Our target is the phosphocarrier protein HPr from Vibrio breoganii: MKKFQDVVIGDANGLHTRPAAKLAKKASEFKSDITLFYRDGSANAKNLKDIVDLRVQGNATVALSAEGPDSEQALTDLRDLLKEA

We start from a nanobody of 118 residues: QVQLVESGGGLVRPGGSLRLSCAASGSISRFSAMGWYRQAPGKQRELVARIFGKDTTEYADSVKGRFTISRDNAKNAVYLQMNSLKPEDTAVYYCNARRFTPEDLEYWGQGTQVTVSS

Structure prediction before any mutation:
Amino acid sequence: MKKFQDVVIGDANGLHTRPAAKLAKKASEFKSDITLFYRDGSANAKNLKDIVDLRVQGNATVALSAEGPDSEQALTDLRDLLKEA
Amino acid sequence: QVQLVESGGGLVRPGGSLRLSCAASGSISRFSAMGWYRQAPGKQRELVARIFGKDTTEYADSVKGRFTISRDNAKNAVYLQMNSLKPEDTAVYYCNARRFTPEDLEYWGQGTQVTVSS
């Protein structure tokens, strides 16, 4: 099942290496394919390098998509993770 | 300043088809997402479809299998192919474009009427 969530990033410094690593590790716990969208790019949310390369700034909105059997729980948990300051 | 211009609305019988078009003017930046929302009289505006990046699509359950969203990034345009139209699809359809940045820029069109009636 494919689900979508818009999220405002809570970290004032954006998705730099440490919060990006937390995101990738948490996303990897789910079976769903998870994609992050920012500006005119996208990233595999399970891939640290892809996330860092998006250069998501602090307080920005991003969109997440999740497609798979656990997509609803994945978005809930990842939204909560991304909102943490 | 960005303006979104919709076209393609009109009157059609149940079971018919329409194609909505929307183009952005005044901008060279690509949008993170473009999409269509609709509002029927006395109802809240609801998402119909969004497209992220090149080809990642989101649809309302009520239109899945009947409507297809697509975009042309070079033209900053988005399209909605509406097939198997029903009276309950009658609404004003609004184009939406969004660029996810710290400013979270969002733009709306003025709307185009779609009427599905015998």

All the structures and binding effects we discuss are computed predictions, not measurements. Numbering runs sequentially along each chain, without an antibody scheme, and residues belong to the binder unless I call them the target's.

The nanobody sits against the target's strands and neighbouring loops, using all three of its binding loops, the CDRs. In CDR1, Arg30 rests on target Asp40, and Ser32 hydrogen-bonds to the backbone of target Arg39. In CDR2, Phe52 covers target Phe4, Phe37 and Ala63, while Thr56 touches both rings and Glu58 the first. Arg50 and, from CDR3, Arg98 form salt bridges with target Asp6.

Further along CDR3, Phe100 lies against target Tyr38, Thr61 and Ala63 and pairs its backbone with that of target Arg39, a residue Arg99 and Thr101 also touch. Pro102 meets target Gln57 and Ala60, and Asp104 hydrogen-bonds to target Thr61.

Could you tell me whether aspartate in place of Arg99, isoleucine in place of Phe100 and tyrosine in place of Thr101 are likely to hurt the interaction? Yes, they are predicted to hurt it badly. The variant cannot be placed reliably on the target. All three original residues engage target Arg39, so disturbing that stretch may be the cause, but we cannot single one out. The start remains our working design.

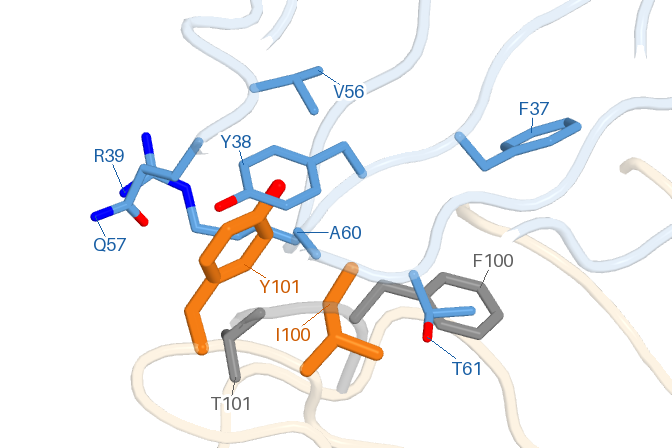
Isoleucine in place of Phe100 and tyrosine in place of Thr101, overlaid on the earlier pose by target Phe37, Tyr38, Arg39, Val56, Gln57, Ala60 and Thr61, with old side chains gray, new ones orange and target residues blue. These views use one predicted model apiece and draw its polar contacts as dashes; only those that persist from model to model count as bonds in the text.

Is it an upgrade to put glutamine in place of Glu58, glycine in place of Thr101, alanine in place of Pro102 and aspartate in place of Glu103? Yes, a predicted upgrade, and all four enter the working design. Gln58 still touches target Phe4, Ala102 keeps target Gln57, Gly101 only grazes the surface, and position 103 remains without a partner. Arg30 eases off target Asp40, while Ser32 gains a hydrogen bond between its backbone and that of target Arg39. Perhaps a slimmer, more flexible CDR3 lets CDR1 settle, though no one substitution can claim the credit.

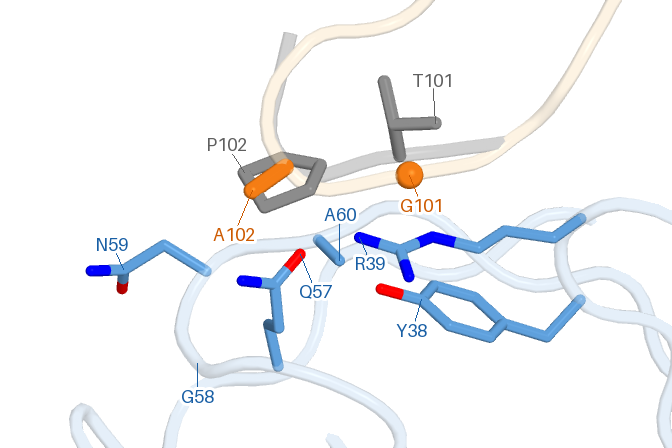
Alanine in place of Pro102 and glycine in place of Thr101, near target Tyr38, Arg39 and Gln57 through Ala60.

True or false: asparagine in place of Arg30 would boost affinity? False; predicted affinity stays about level, and we keep arginine. It now only brushes target Arg39 and Asp40, and asparagine brushes the latter, so little seems to be at stake.

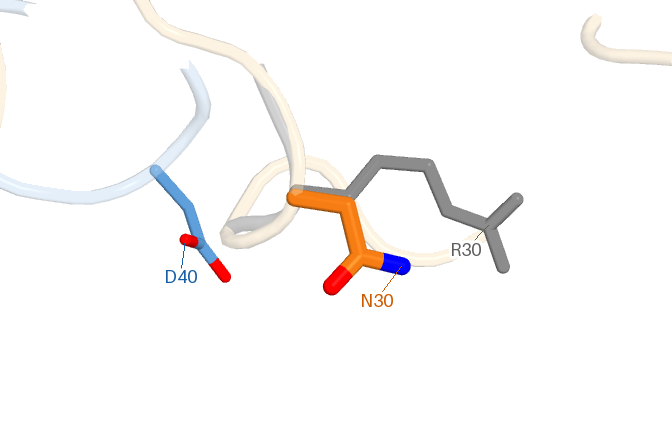
Asparagine in place of Arg30, beside target Asp40.

Would you call tryptophan in place of Gln58 a gain or a loss? Seemingly neither; the prediction is a wash, and Gln58 stays. Either side chain lies against target Phe4. Leu47 and Arg50 now reach that ring too, but Thr56 leaves it, so the extra bulk may rearrange the packing without improving it.

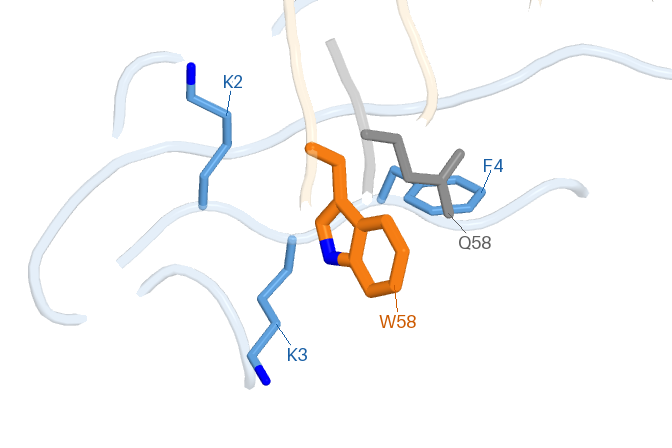
Tryptophan in place of Gln58, with target Lys2, Lys3 and Phe4.

Are tyrosine in place of Arg30, tyrosine in place of Phe31 and glutamate in place of Ser32 likely to hurt? Yes, severely, by the prediction, and no dependable pose emerges. The first two positions only skim the target, whereas Ser32 holds the backbone of target Arg39. A long, charged glutamate there is a natural suspect, although this trial does not isolate it.

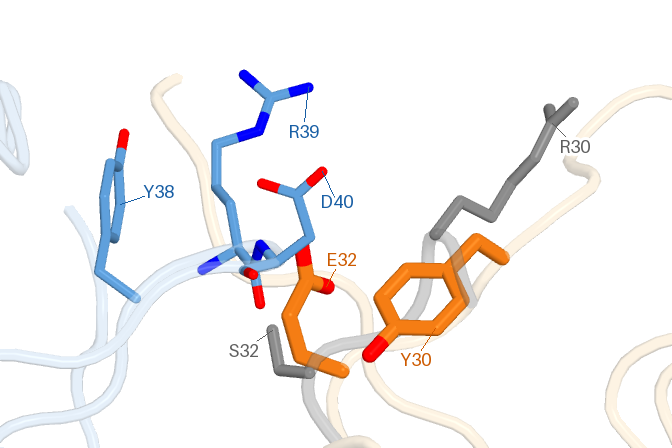
Glutamate in place of Ser32 and tyrosine in place of Arg30, with target Tyr38, Arg39 and Asp40.

Is phenylalanine in place of Arg50 an upgrade? No, a large predicted downgrade. The salt bridge to target Asp6 disappears, the new ring finds no lasting partner, and the binder shifts. Phe100 picks up contacts, while Phe52 leaves target Ala63 and Thr56 leaves target Phe4. We can infer that the charge pair helps position CDR2.

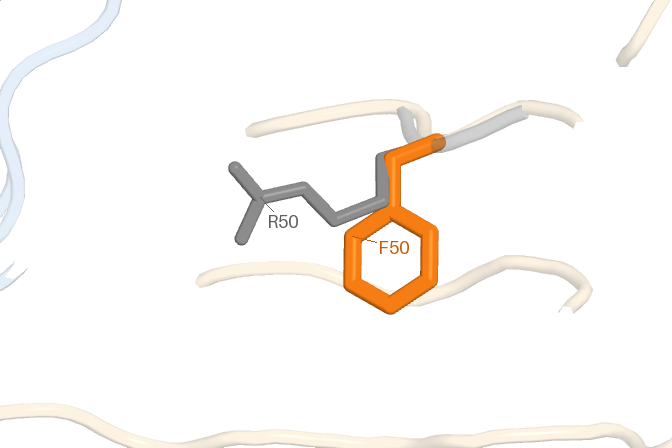
Phenylalanine in place of Arg50, with the old binder overlaid on the new pose.

True or false: affinity would rise with tyrosine in place of Ser32, lysine in place of Arg50, isoleucine in place of Thr56 and tyrosine in place of Arg99? False; computed affinity falls steeply, leaving no trustworthy pose to inspect. These substitutions put at risk Ser32's hydrogen bonds and the salt bridges from Arg50 to target Asp6 and from Arg99 to target Asp40. Lysine keeps the positive charge, but in this company we cannot judge it.

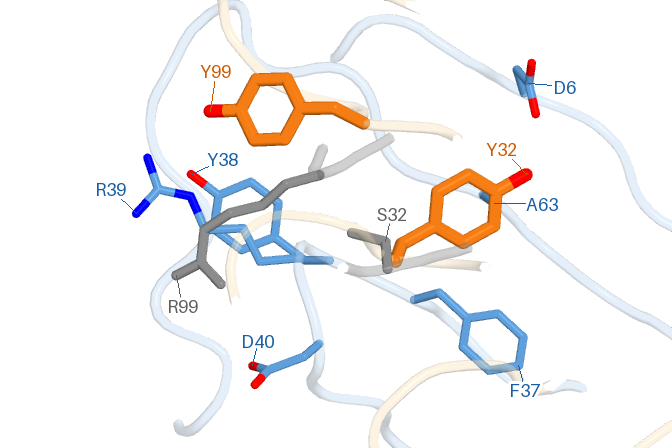
Tyrosines in place of Ser32 and Arg99, with target Asp6, Phe37 through Asp40, and Ala63.

In your view, is proline in place of Phe52 a gain or a loss? A heavy predicted loss, with no reliable placement on the target. Proline probably cannot cover target Phe4, Phe37 and Ala63 as the aromatic ring does, and it may also distort the backbone.

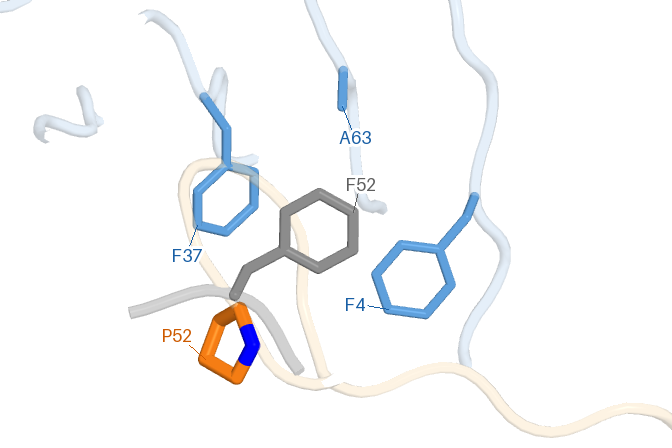
Proline in place of Phe52, overlaid on the earlier pose by target Phe4, Phe37 and Ala63.

Would you expect histidine in place of Arg50, methionine in place of Phe52 and methionine in place of Arg99 to hurt? Yes, the modelled interaction weakens. His50 touches target Phe4 instead of pairing with target Asp6, Met52 misses target Ala63, and Met99 gives up the salt bridge to target Asp40. Ser32 also loses its backbone pairing. New packing elsewhere apparently fails to compensate.

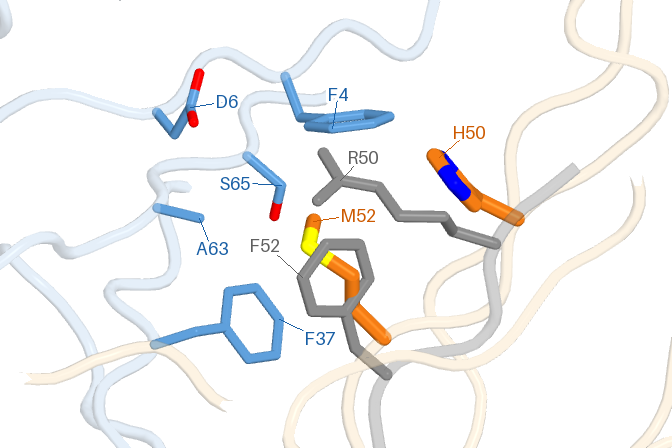
Methionine in place of Phe52 and histidine in place of Arg50, with target Phe4, Asp6, Phe37, Ala63 and Ser65.

Is proline in place of Gly53 an upgrade? Yes, a computed upgrade, and it joins the working design. Glycine makes no lasting contact, whereas proline sets its ring against target Phe37, and Phe100 now reaches target Val62. The likely benefit is nonpolar surface against an aromatic ring, perhaps with a stiffer loop. Notice how differently proline fares just one position along.

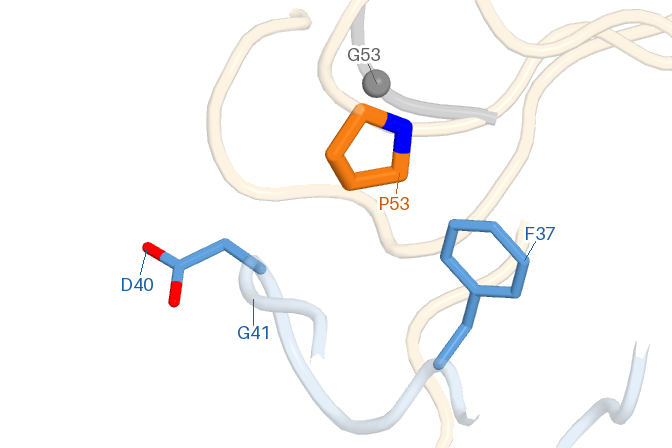
Proline in place of Gly53, with target Phe37, Asp40 and Gly41.

True or false: asparagine in place of Ser32 would strengthen binding? False; predicted affinity drops sharply. Asparagine still hydrogen-bonds to the backbone of target Arg39, but the bond between the two backbones goes. Pro53 slides from target Phe37 to target Asp40, and Thr57 loses a backbone hydrogen bond to target Lys2. Serine's small size seems to let the chains draw close.

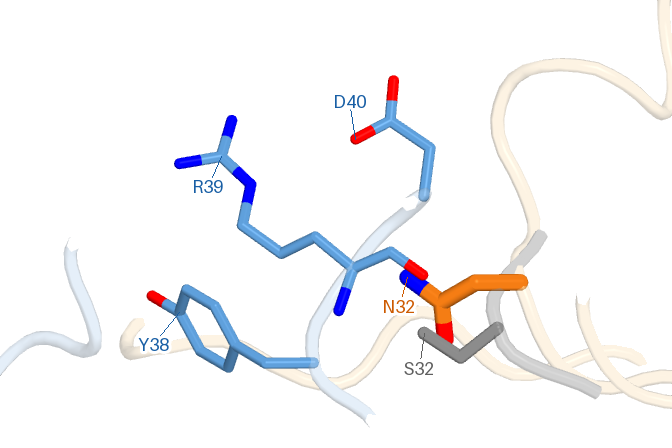
Asparagine in place of Ser32, with target Tyr38, Arg39 and Asp40.

Do we gain or lose with aspartate in place of Ser29, leucine in place of Phe31 and glutamate in place of Arg98? We lose, according to the prediction. Positions 29 and 31 only graze the target before and after, but Glu98 puts a negative charge beside target Asp6, replacing a salt bridge. Repulsion is plausible, though untested by itself.

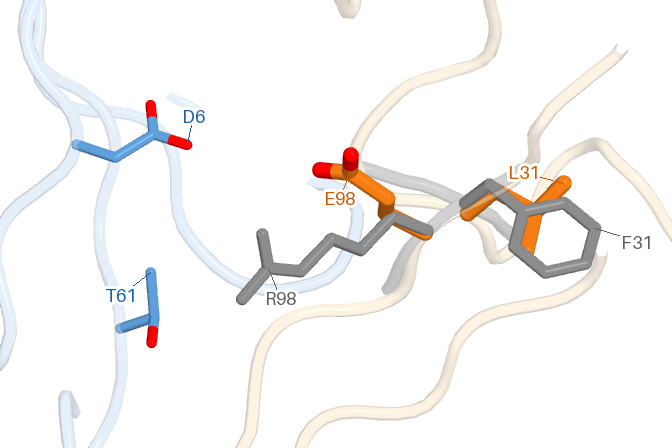
Leucine in place of Phe31 and glutamate in place of Arg98, with target Asp6 and Thr61.

Could you say whether asparagine in place of Glu106 is likely to hurt? No, the predicted interaction stays much the same, and the working design is unchanged. Neither side chain holds on to the target. Elsewhere, Ala102 trades packing against target Gln57 for a backbone hydrogen bond to it.

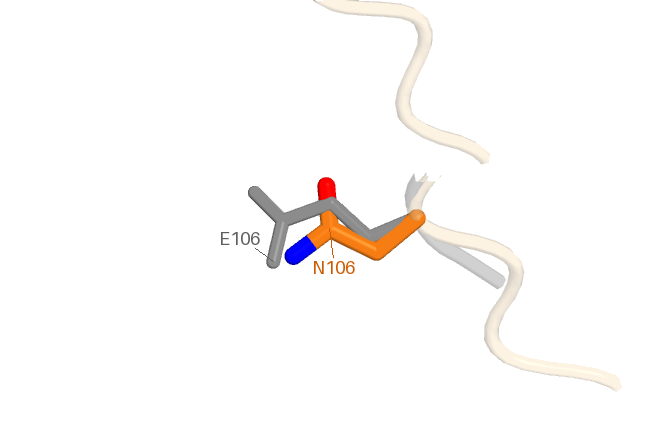
Asparagine in place of Glu106.

Is it an upgrade to combine leucine in place of Phe31, tryptophan in place of Phe100, arginine in place of Gly101 and valine in place of Ala102? No, a severe predicted downgrade, without a credible pose. Three consecutive CDR3 residues grow where Phe100 already fits against target Thr61, Val62 and Ala63. Crowding is a reasonable guess, but we cannot assign the blame.

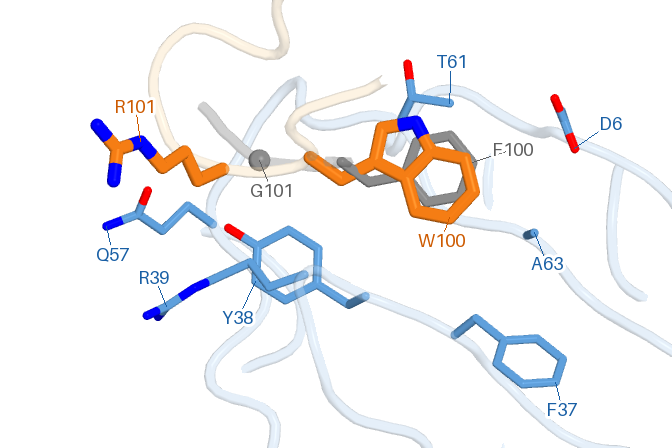
Tryptophan in place of Phe100 and arginine in place of Gly101, with target Asp6, Phe37 through Arg39, Gln57, Thr61 and Ala63.

True or false: asparagine in place of Arg98 would raise affinity? False; modelled affinity holds roughly steady, and Arg98 stays. Its salt bridge to target Asp6 vanishes at little apparent cost. Compare Arg50: two arginines can share a partner and seemingly matter very unequally.

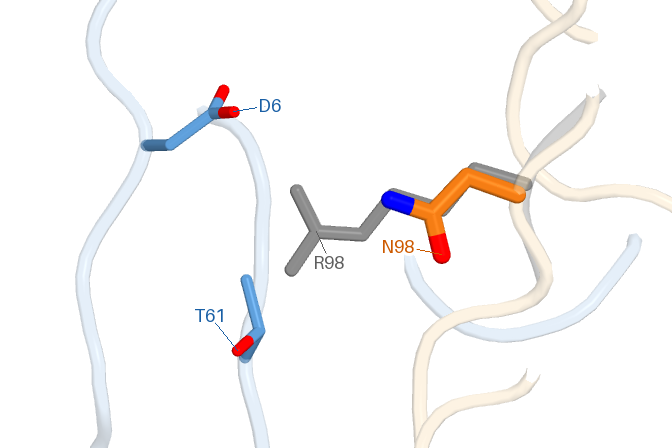
Asparagine in place of Arg98, with target Asp6 and Thr61.

Would you judge methionine in place of Phe52, this time alone, a gain or a loss? A large computed loss. Methionine reaches target Phe4 and Phe37 but again misses target Ala63, while Thr57 lets go of target Lys2 and Phe100 of target Val62. Being hydrophobic appears insufficient here; the broad, rigid ring probably matters.

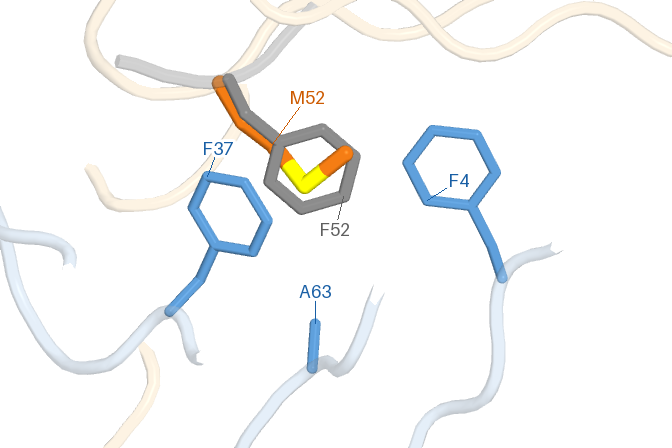
Methionine in place of Phe52, with target Phe4, Phe37 and Ala63.

Are leucine in place of Met34, valine in place of Thr56 and asparagine in place of Glu106 likely to hurt? No, they are actually predicted to help, and the working design takes all three. Valine swaps threonine's hydroxyl for a methyl against target Phe4 and Phe37, which should suit those rings, and Pro53 gains contact with target Gly41. Positions 34 and 106 make no lasting contact. Asn106 alone changes little, but Leu34 could act through the binder's fold, so we cannot credit valine alone.

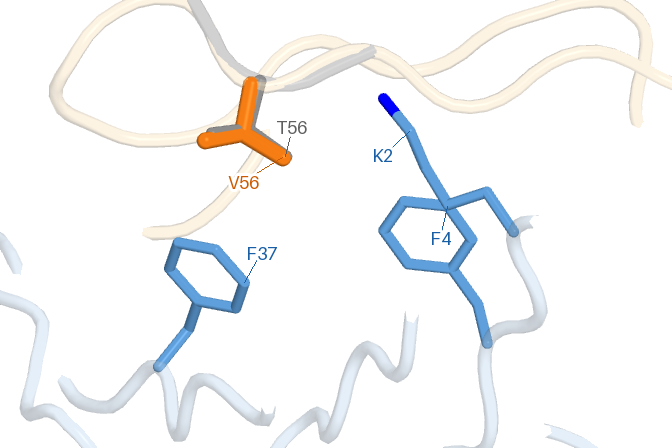
Valine in place of Thr56, with target Lys2, Phe4 and Phe37.

Do alanine in place of Ser29, asparagine in place of Arg50, serine in place of Thr57 and threonine in place of Gly101 make an upgrade? No, a steep predicted downgrade. Asn50 makes no bond to target Asp6, Ser57 loses the backbone hydrogen bond to target Lys2, and the other two only skim the surface. Arg98, whose bridge to target Asp6 has lapsed in the working design, regains it without rescuing the variant. That fits a special role for Arg50, without proving it.

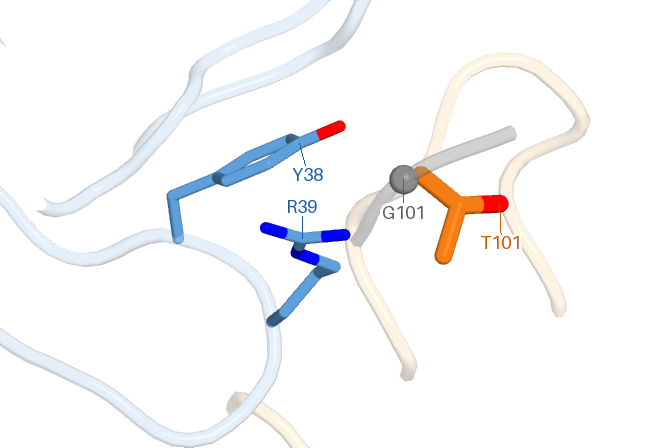
Threonine in place of Gly101, with target Tyr38 and Arg39.

True or false: asparagine in place of Gly101 would boost affinity? False; expected affinity stays about level, so glycine remains. Asparagine adds a hydrogen bond to target Arg39, and the contacts do not explain why that brings no benefit. It may merely replace bonds to water.

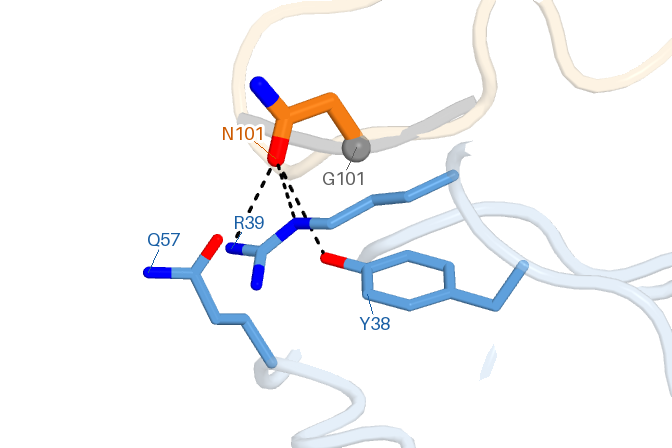
Asparagine in place of Gly101, with target Tyr38, Arg39 and Gln57.

The best design overall therefore carries Leu34, Pro53, Val56, Gln58, Gly101, Ala102, Asp103 and Asn106. It is predicted to bind far better than the start, and its interface is modelled with confidence.

Here is its sequence: QVQLVESGGGLVRPGGSLRLSCAASGSISRFSALGWYRQAPGKQRELVARIFPKDVTQYADSVKGRFTISRDNAKNAVYLQMNSLKPEDTAVYYCNARRFGADDLNYWGQGTQVTVSS

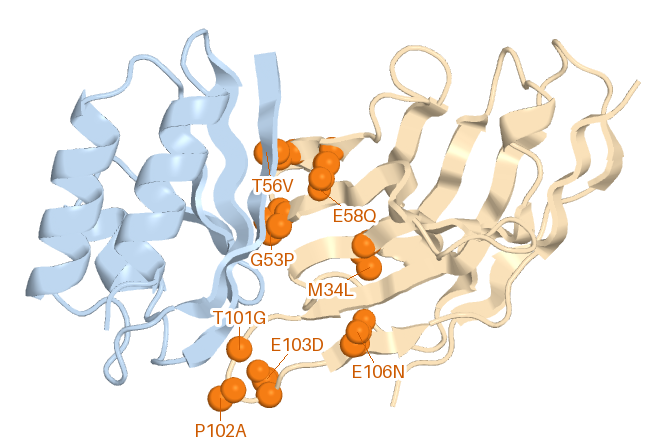
The whole final complex, with the target pale blue, the binder pale orange and side chains that differ from the start as orange spheres.

So what does this target want? The predictions favor nonpolar cover over target Phe4, Phe37 and Ala63: a phenylalanine ring at binder position 52, supported by proline at 53 and, less certainly, valine at 56. They favor arginine at 50 to pair with target Asp6. They also favor close backbone pairing with target Arg39, supplied by a small serine at 32 and by Phe100, whose ring lies against target Tyr38 and Thr61 through Ala63, although Phe100 is only ever changed alongside other residues.

Positions 30, 58, 98, 101 and 106 each tolerate the uncharged replacement tried alone there. The predictions argue against enlarging Ser32, replacing Phe52 or removing Arg50's charge, and more tentatively against placing an acid beside target Asp6 or enlarging positions 100 to 102 together.